# HEPN domain-containing protein and a 94-residue minibinder, edit by edit

Target, HEPN domain-containing protein from Bacilli: MAHIPIEAVPYLESAIYLPMLLIVLDKDHAQIEAGQFKLKRPYFHLIEEARKIAHEDLKKTKAYLTHRNLRVERGNSDEMFTEYYFYFQQAMEIRRYSNIRLRNKVESLLDLYFKKASQVIKEVSHFE

Starting binder: SSKQMKKASKYAKKLMKKMKVVLKNPDDLDATKKVMGQAMRLAKKVAKDNGFSLTIKEVPDDDDADDGVTRAKLSLKQAARALDKTLKFVKKNA

The two are predicted to dock like this:
């Protein structure tokens, strides 16, 4: 009868990945802050802008899901897999993501969001 | 119905006990696949009989680990959790 709409899956997955991305950005910020970097400010600026963009995208993602009565819930996690439950009306979809796939996707998103952050910084950067 | 749900819950408990026994002998992939199939069929039947839709999907990975026994063991544990979650979902929302 009801099924998870295929067009909603990217938003459900963004609700998985963007919180993971934000955790990575926070941890990397702390590692750079505590680490032996000679010059830290450009890295902090890049990370802070990437966090801002990711938070805005997560806000939009949550609004999309709430408006359509879609929900994702994190389930059990072991060394190889993490489970997620997608809910829509009288439908439940149980998904098992390999932890390697989740890590690779978050790494790809980190690269993407650093590119987005660089573009924003360039657009507001000062000539001279 | 409530009577059907109680019958399904009893069968699910027996199946979960059977899964625990199978997990003690993880090299028996045939027994593992059989019990997994029984759990998945029960979960789907419980959902269908109560007007719910259940989909269970493994998101593809390219992990070709040589550890097929470990993967089968984890899949069986996931099947047990899927069955349990399905019963709870149907019970809560029926």
């Amino acid at each position: 009868m009801a099924h998870i709409p295929i067009e909603a899956v990217p938003y459900l997955e963004s609700a998985i990945y963007l919180p993971m991305l934000l955790i990575v950005l926070d941890k990397d910020h702390a590692q750079i802050e505590a680490g032996q970097f000679k010059l830290k400010r450009p890295y902090f600026h890049l990370i802070e802008e990437a966090r801002k963009i990711a938070h805005e995208d997560l806000k939009k993602t949550k609004a999309y899901l709430t408006h359509r009565n879609l929900r994702v819930e994190r389930g059990n996690s072991d060394e190889m897999f993490t489970e997620y439950y997608f809910y829509f009306q009288q439908a439940m979809e149980i998904r098992r993501y390999s932890n390697i796939r989740l890590r690779n996707k978050v790494e790809s998103l980190l690269d993407l969001y650093f590119k987005k952050a660089s573009q924003v910084i360039k657009e507001v950067s000062h000539f001279e | 119905s409530s009577k059907q749900m109680k019958k399904a819950s009893k069968y699910a408990k027996k199946l979960m006990k059977k899964m625990k026994v199978v997990l003690k002998n993880p090299d028996d992939l045939d027994a593992t696949k059989k019990v997994m199939g029984q759990a998945m069929r029960l979960a789907k039947k419980v959902a269908k009989d109560n007007g719910f839709s259940l989909t269970i999907k493994e998101v593809p990975d390219d992990d070709d680990a040589d550890d097929g026994v470990t993967r089968a063991k984890l899949s069986l544990k996931q099947a047990a959790r899927a069955l349990d979650k399905t019963l709870k979902f149907v019970k809560k929302n029926a």

Everything here was computed, not measured: the structures were modelled, and effects on binding were judged in silico from a model's own rating of the interface.

## I56E

The short version for I56E, tried on the starting design as the first baseline: likely worse binding. Residue 56 sits in the binder's first strand, where the isoleucine packed against the target's I94. The glutamate still touched I94 and added a salt bridge to the target's R96. Elsewhere, binder residue S53 lost a hydrogen bond to the backbone of the target's A2, and T55 and D61 lost their packing on E93 and S98. A plausible reading is that a charged side chain suited the greasy neighborhood of I94 poorly, and that the new salt bridge did not make up for it. The starting design remained the baseline.

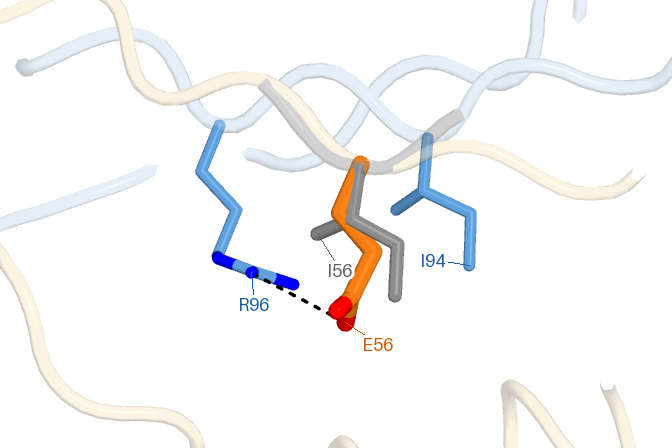
Binder edit I56E beside target residues I94 and R96, with the old side chain in gray, the new one in orange and the target in blue. The close-ups each come from a single predicted structure, whose polar contacts are dashed; the discussion ignores those that don't recur across predictions.

## L54N

For variant L54N, the binder was predicted to be far looser than the baseline. L54 lies two residues earlier in the same strand, and its side chain also packed on the target's I94. With asparagine there, the model gave no placement it could trust, so the new contacts cannot be compared with the old. The likely cause is polarity: leucine offers I94 a hydrophobic partner, and asparagine does not. The edit was dropped.

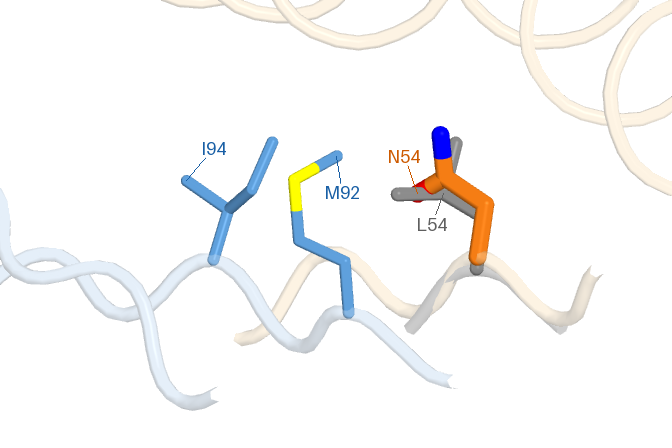
Binder edit L54N beside target residues M92 and I94.

## D61G

Upon D61G, the complex with the target was predicted to form more readily. D61 belongs to the loop after the first strand, and it had packed on the target's S98 and hydrogen-bonded to it. Glycine has no side chain to do either, and it made only slight contact with S98 and R101. A nearby binder residue, D64, picked up a hydrogen bond to S98. That may have offset the loss, but the contacts do not explain why the result was a gain. D61G was carried forward, and the design containing it became the baseline.

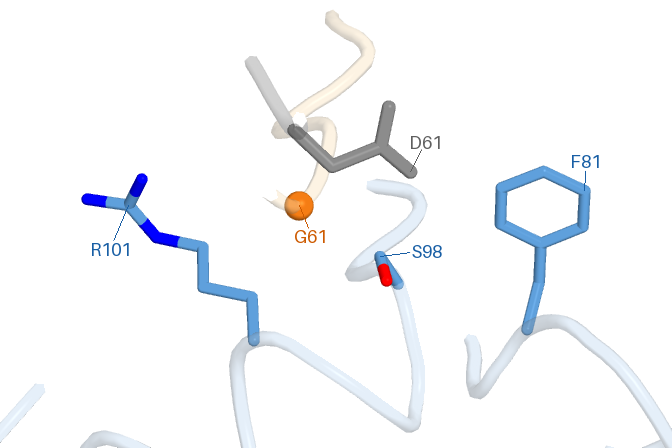
Binder edit D61G beside target residues F81, S98 and R101.

## S53N

Binding was evaluated for S53N, which was predicted neither to help nor to hurt. Residue 53 opens the binder's first strand. In the baseline, the serine packed on the target's M1 and A91, hydrogen-bonded to the backbone of A2, and paired backbone to backbone with Q90 and M92. Asparagine kept every one of these contacts. Both side chains are small to medium in size and polar, which probably explains why one could stand in for the other. The baseline was unchanged.

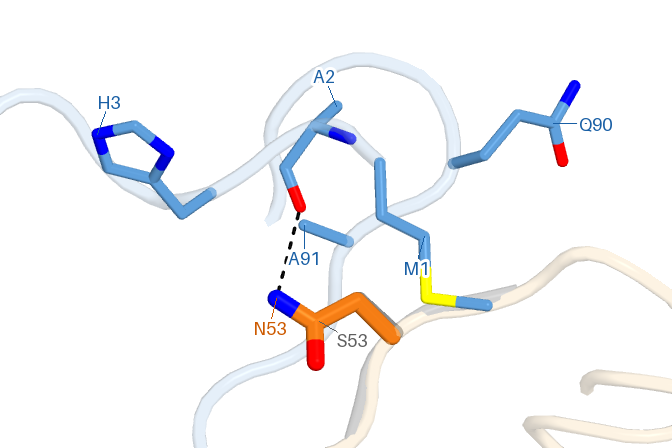
Binder edit S53N beside target residues M1, A2, H3, Q90 and A91.

## D62S

Variant D62S, scored against the target: no predicted change in affinity. D62 sits in the loop beside position 61 and had no steady contact with the target. The serine packed on the target's I100, but this new touch brought no predicted benefit. A small polar side chain probably has little to offer a hydrophobic isoleucine. D62 was kept.

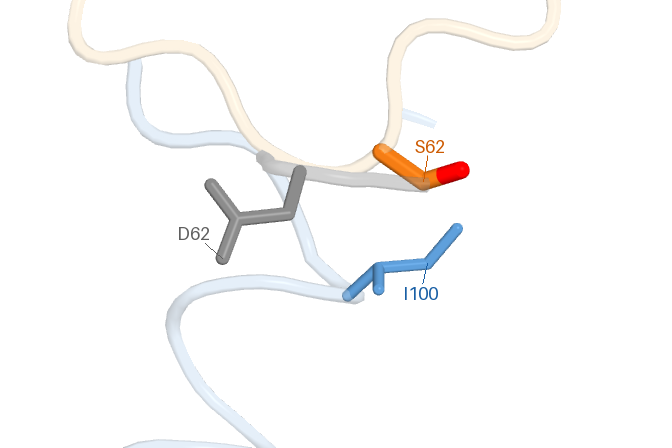
Binder edit D62S beside target residue I100.

## R81T

With R81T in place, predicted binding fell sharply. R81 is on the binder's third helix, where it packed on the target's N76 and formed a salt bridge with E83. Threonine still touched E83 but lost N76. Two contacts to the target's R96 also went: a hydrogen bond from binder residue S75, and the close approach of R71, which carries the same charge. The simplest inference is that threonine, short and uncharged, could not replace the arginine's pairing with acidic E83. The arginine stayed.

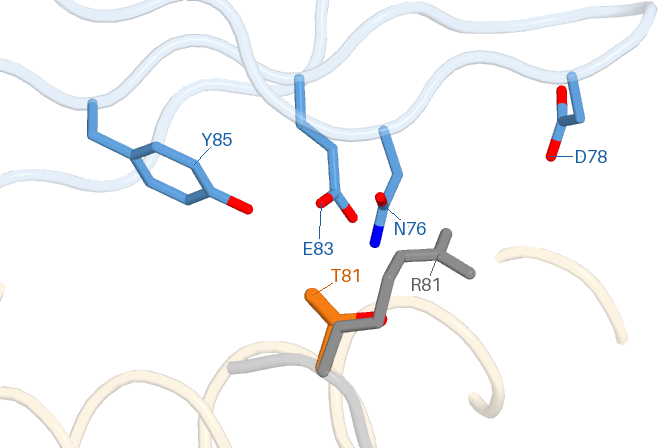
Binder edit R81T beside target residues N76, D78, E83 and Y85.

## D66A

The short version for D66A: likely no change. D66 is another loop residue without a steady partner on the target. Alanine packed on the target's M80, and binder residue R81 gained a hydrogen bond to N76. Against that, D64 lost its hydrogen bond to S98, and R71 no longer sat near the like-charged R96. These small shifts may have roughly cancelled out. The baseline kept its aspartate.

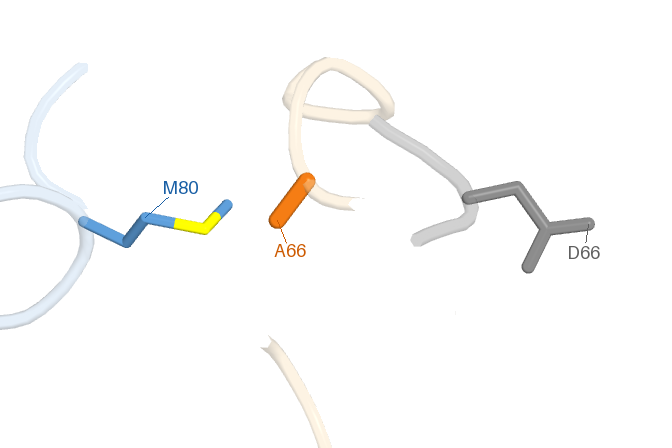
Binder edit D66A beside target residue M80, with the old binder laid onto the new pose.

## T55V

Variant T55V was predicted to leave the binder on par with the baseline. T55 lies in the first strand between S53 and I56, paired backbone to backbone with the target's M92 and I94 and packed on E93. Valine did all of this too, as might be expected when the main contacts come from the backbone and the two side chains are close in size. Around it, binder residue Q78 gained packing on E83, F89 gained packing on Q90 and A91, and D64 lost its hydrogen bond to S98. The edit was not adopted.

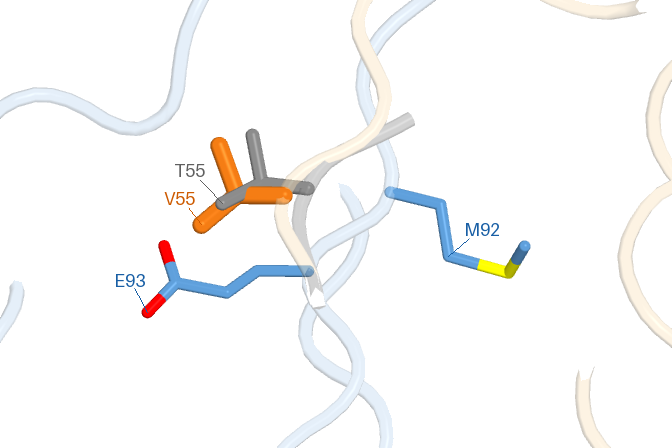
Binder edit T55V beside target residues M92 and E93.

## Q78F

Upon Q78F, the complex was predicted to form far more readily. Q78 is on the third helix, one turn before R81, and it had packed on the target's R96 and hydrogen-bonded to it. Phenylalanine gave up that hydrogen bond but packed on E83, I94 and R96 together. Nearby, binder residue L54 gained packing on M92, E58 gained packing on R96, and K85 gained a hydrogen bond to Y87, while D64 lost its bond to S98. The gain probably reflects the larger, aromatic side chain, which covers hydrophobic I94 as well as R96. Q78F joined D61G in the new baseline.

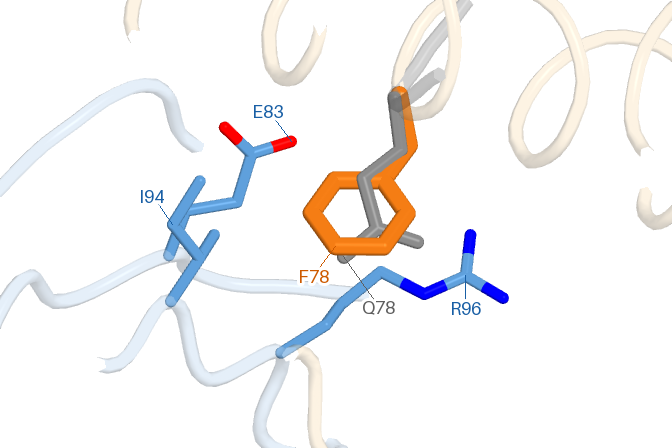
Binder edit Q78F beside target residues E83, I94 and R96.

## L74G

Binding was evaluated for L74G, which was predicted to hurt it. L74 is also on the third helix, and in the baseline it packed on four target residues: D78, E79, M80 and F81. Glycine lost all four and gained only a backbone hydrogen bond to R96. Binder residues R81 and A82 added packing on E83 and I94, but E58 lost its contact with R96. The likely cost was the missing hydrophobic side chain, which had covered M80 and F81. The leucine was retained.

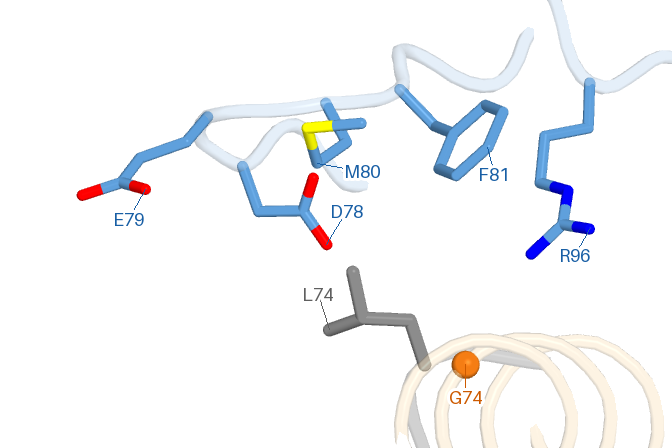
Binder edit L74G beside target residues D78, E79, M80, F81 and R96.

## G61A

Variant G61A, scored against the target: no predicted change in affinity. This round returned to the loop position that D61G had altered. The glycine made only slight contact with the target's S98 and R101, whereas alanine packed on I100 and R101. Binder residue R71 also came back near the like-charged R96. A single methyl group adds little surface, which may be why the extra packing did not register. Glycine stayed in the baseline.

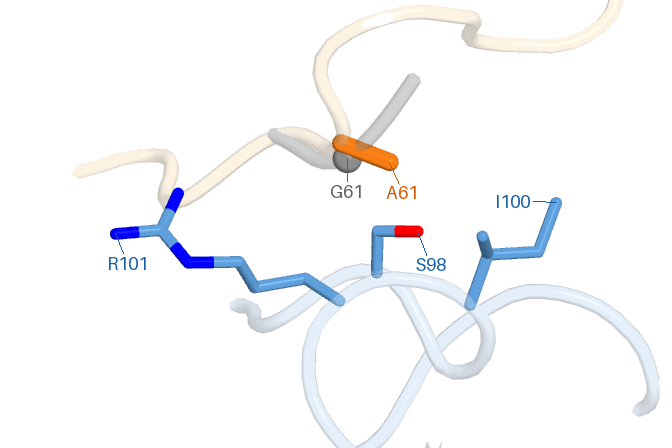
Binder edit G61A beside target residues S98, I100 and R101.

## D66F

With D66F in place, predicted binding stayed level. In this baseline, the loop residue D66 only grazed the target's M80. Phenylalanine packed on it properly, yet the larger hydrophobic side chain brought no predicted gain. The contacts alone do not say why. The aspartate remained.

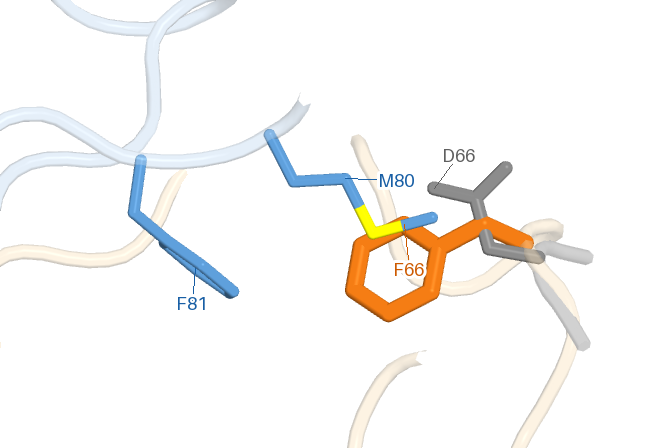
Binder edit D66F beside target residues M80 and F81.

## T55V, on the newer baseline

The short version for T55V, now tried alongside D61G and Q78F: likely no change. The threonine's backbone pairing with the target's M92 and I94 and its packing on E93 all carried over to valine, and no other contact shifted. As before, the backbone probably does most of the work here. Threonine was kept.

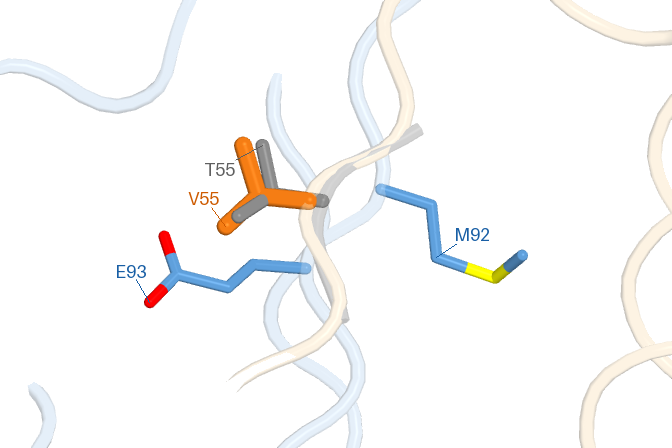
Binder edit T55V, made on the newer baseline, beside target residues M92 and E93.

## D66S

Variant D66S was predicted to leave the binder on par with the baseline. Serine packed on the target's M80, where the aspartate had only brushed it. Small and polar, serine is not an obvious partner for a methionine, so a neutral result is unsurprising. The baseline did not change.

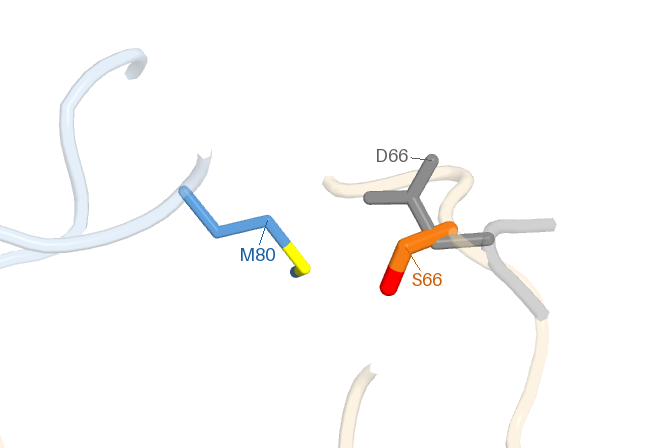
Binder edit D66S beside target residue M80.

## S53Y

Upon S53Y, the complex was predicted to form as readily as before. At the start of the first strand, the baseline serine packed on the target's M1 and A91 and paired through its backbone with Q90 and M92. Tyrosine kept all of that and extended the packing to A2 and H3. Its greater size plausibly explains the wider reach, but not why the reach earned nothing. Serine held its place.

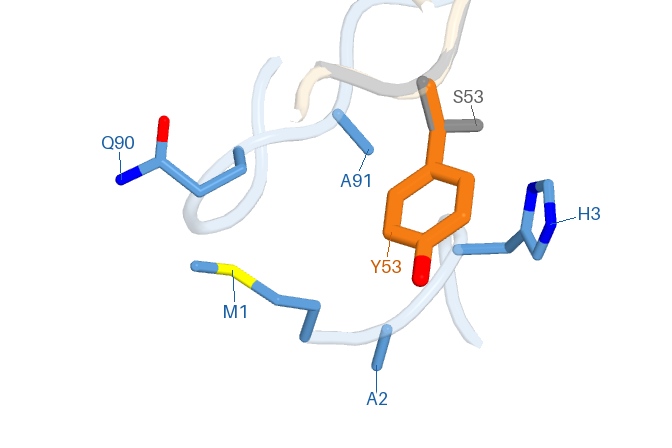
Binder edit S53Y beside target residues M1, A2, H3, Q90 and A91.

## S53P

Binding was evaluated for S53P, which was predicted neither to help nor to hurt. Proline packed on the target's M1, A2, H3, Q90 and A91, a broader footprint than the serine's. It kept the backbone pairing with M92 but lost the one with Q90, and binder residue I56 gained packing on I94. The added packing may have paid for the lost pairing. The baseline stood.

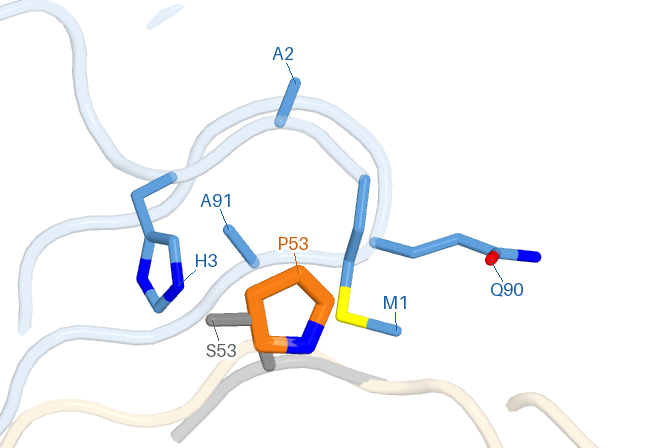
Binder edit S53P beside target residues M1, A2, H3, Q90 and A91.

## The resulting design

The best design overall carries D61G and Q78F, and it was predicted to bind far better than the starting design.

Best binder: SSKQMKKASKYAKKLMKKMKVVLKNPDDLDATKKVMGQAMRLAKKVAKDNGFSLTIKEVPGDDDADDGVTRAKLSLKFAARALDKTLKFVKKNA

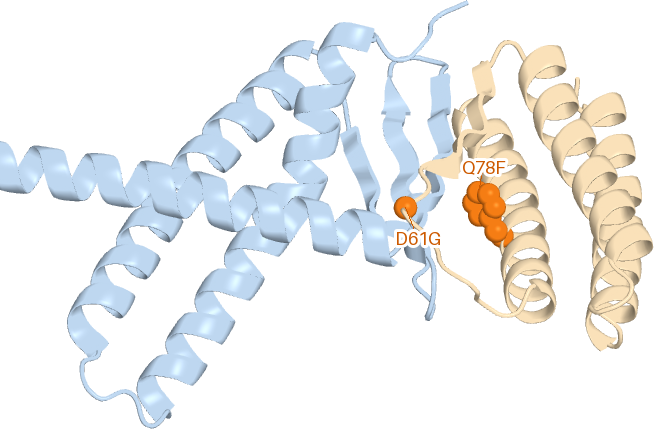
The whole complex, with the target in pale blue, the binder in pale orange, and the side chains that differ from the start shown as orange spheres.

## What this target wants from a binder

The predictions favor a binder that pairs its first strand with the target's strand around Q90 to S98 and lays its third helix alongside. In the strand, position 54 should be hydrophobic to meet M92 and I94, since asparagine there was predicted to be very costly. Position 56 favored isoleucine over glutamate, despite the salt bridge the acid gained. Positions 53 and 55 work largely through their backbones and tolerated every side chain tried, so they offer freedom more than affinity.

On the helix, position 78 favored a large aromatic over glutamine, covering I94 and R96. Position 74 wants a hydrophobic side chain over M80 and F81, and glycine should be avoided there. Position 81 wants an arginine to pair with E83, and a short, uncharged replacement looked very costly. K85, which forms a salt bridge with E73, and F89, which packs on Y87 and M92, also belong to the modelled interface, but neither was varied, so their importance is untested.

The loops asked for less. At position 61, glycine was predicted to be better than aspartate, and alanine matched glycine, so leaving out the acid may matter more than glycine itself. Positions 62 and 66 were indifferent to the changes tried, even when these added contacts. That is the broader lesson: a new contact at the edge was not reliably a gain, whereas losing a well-matched one in the strand or helix was often expensive.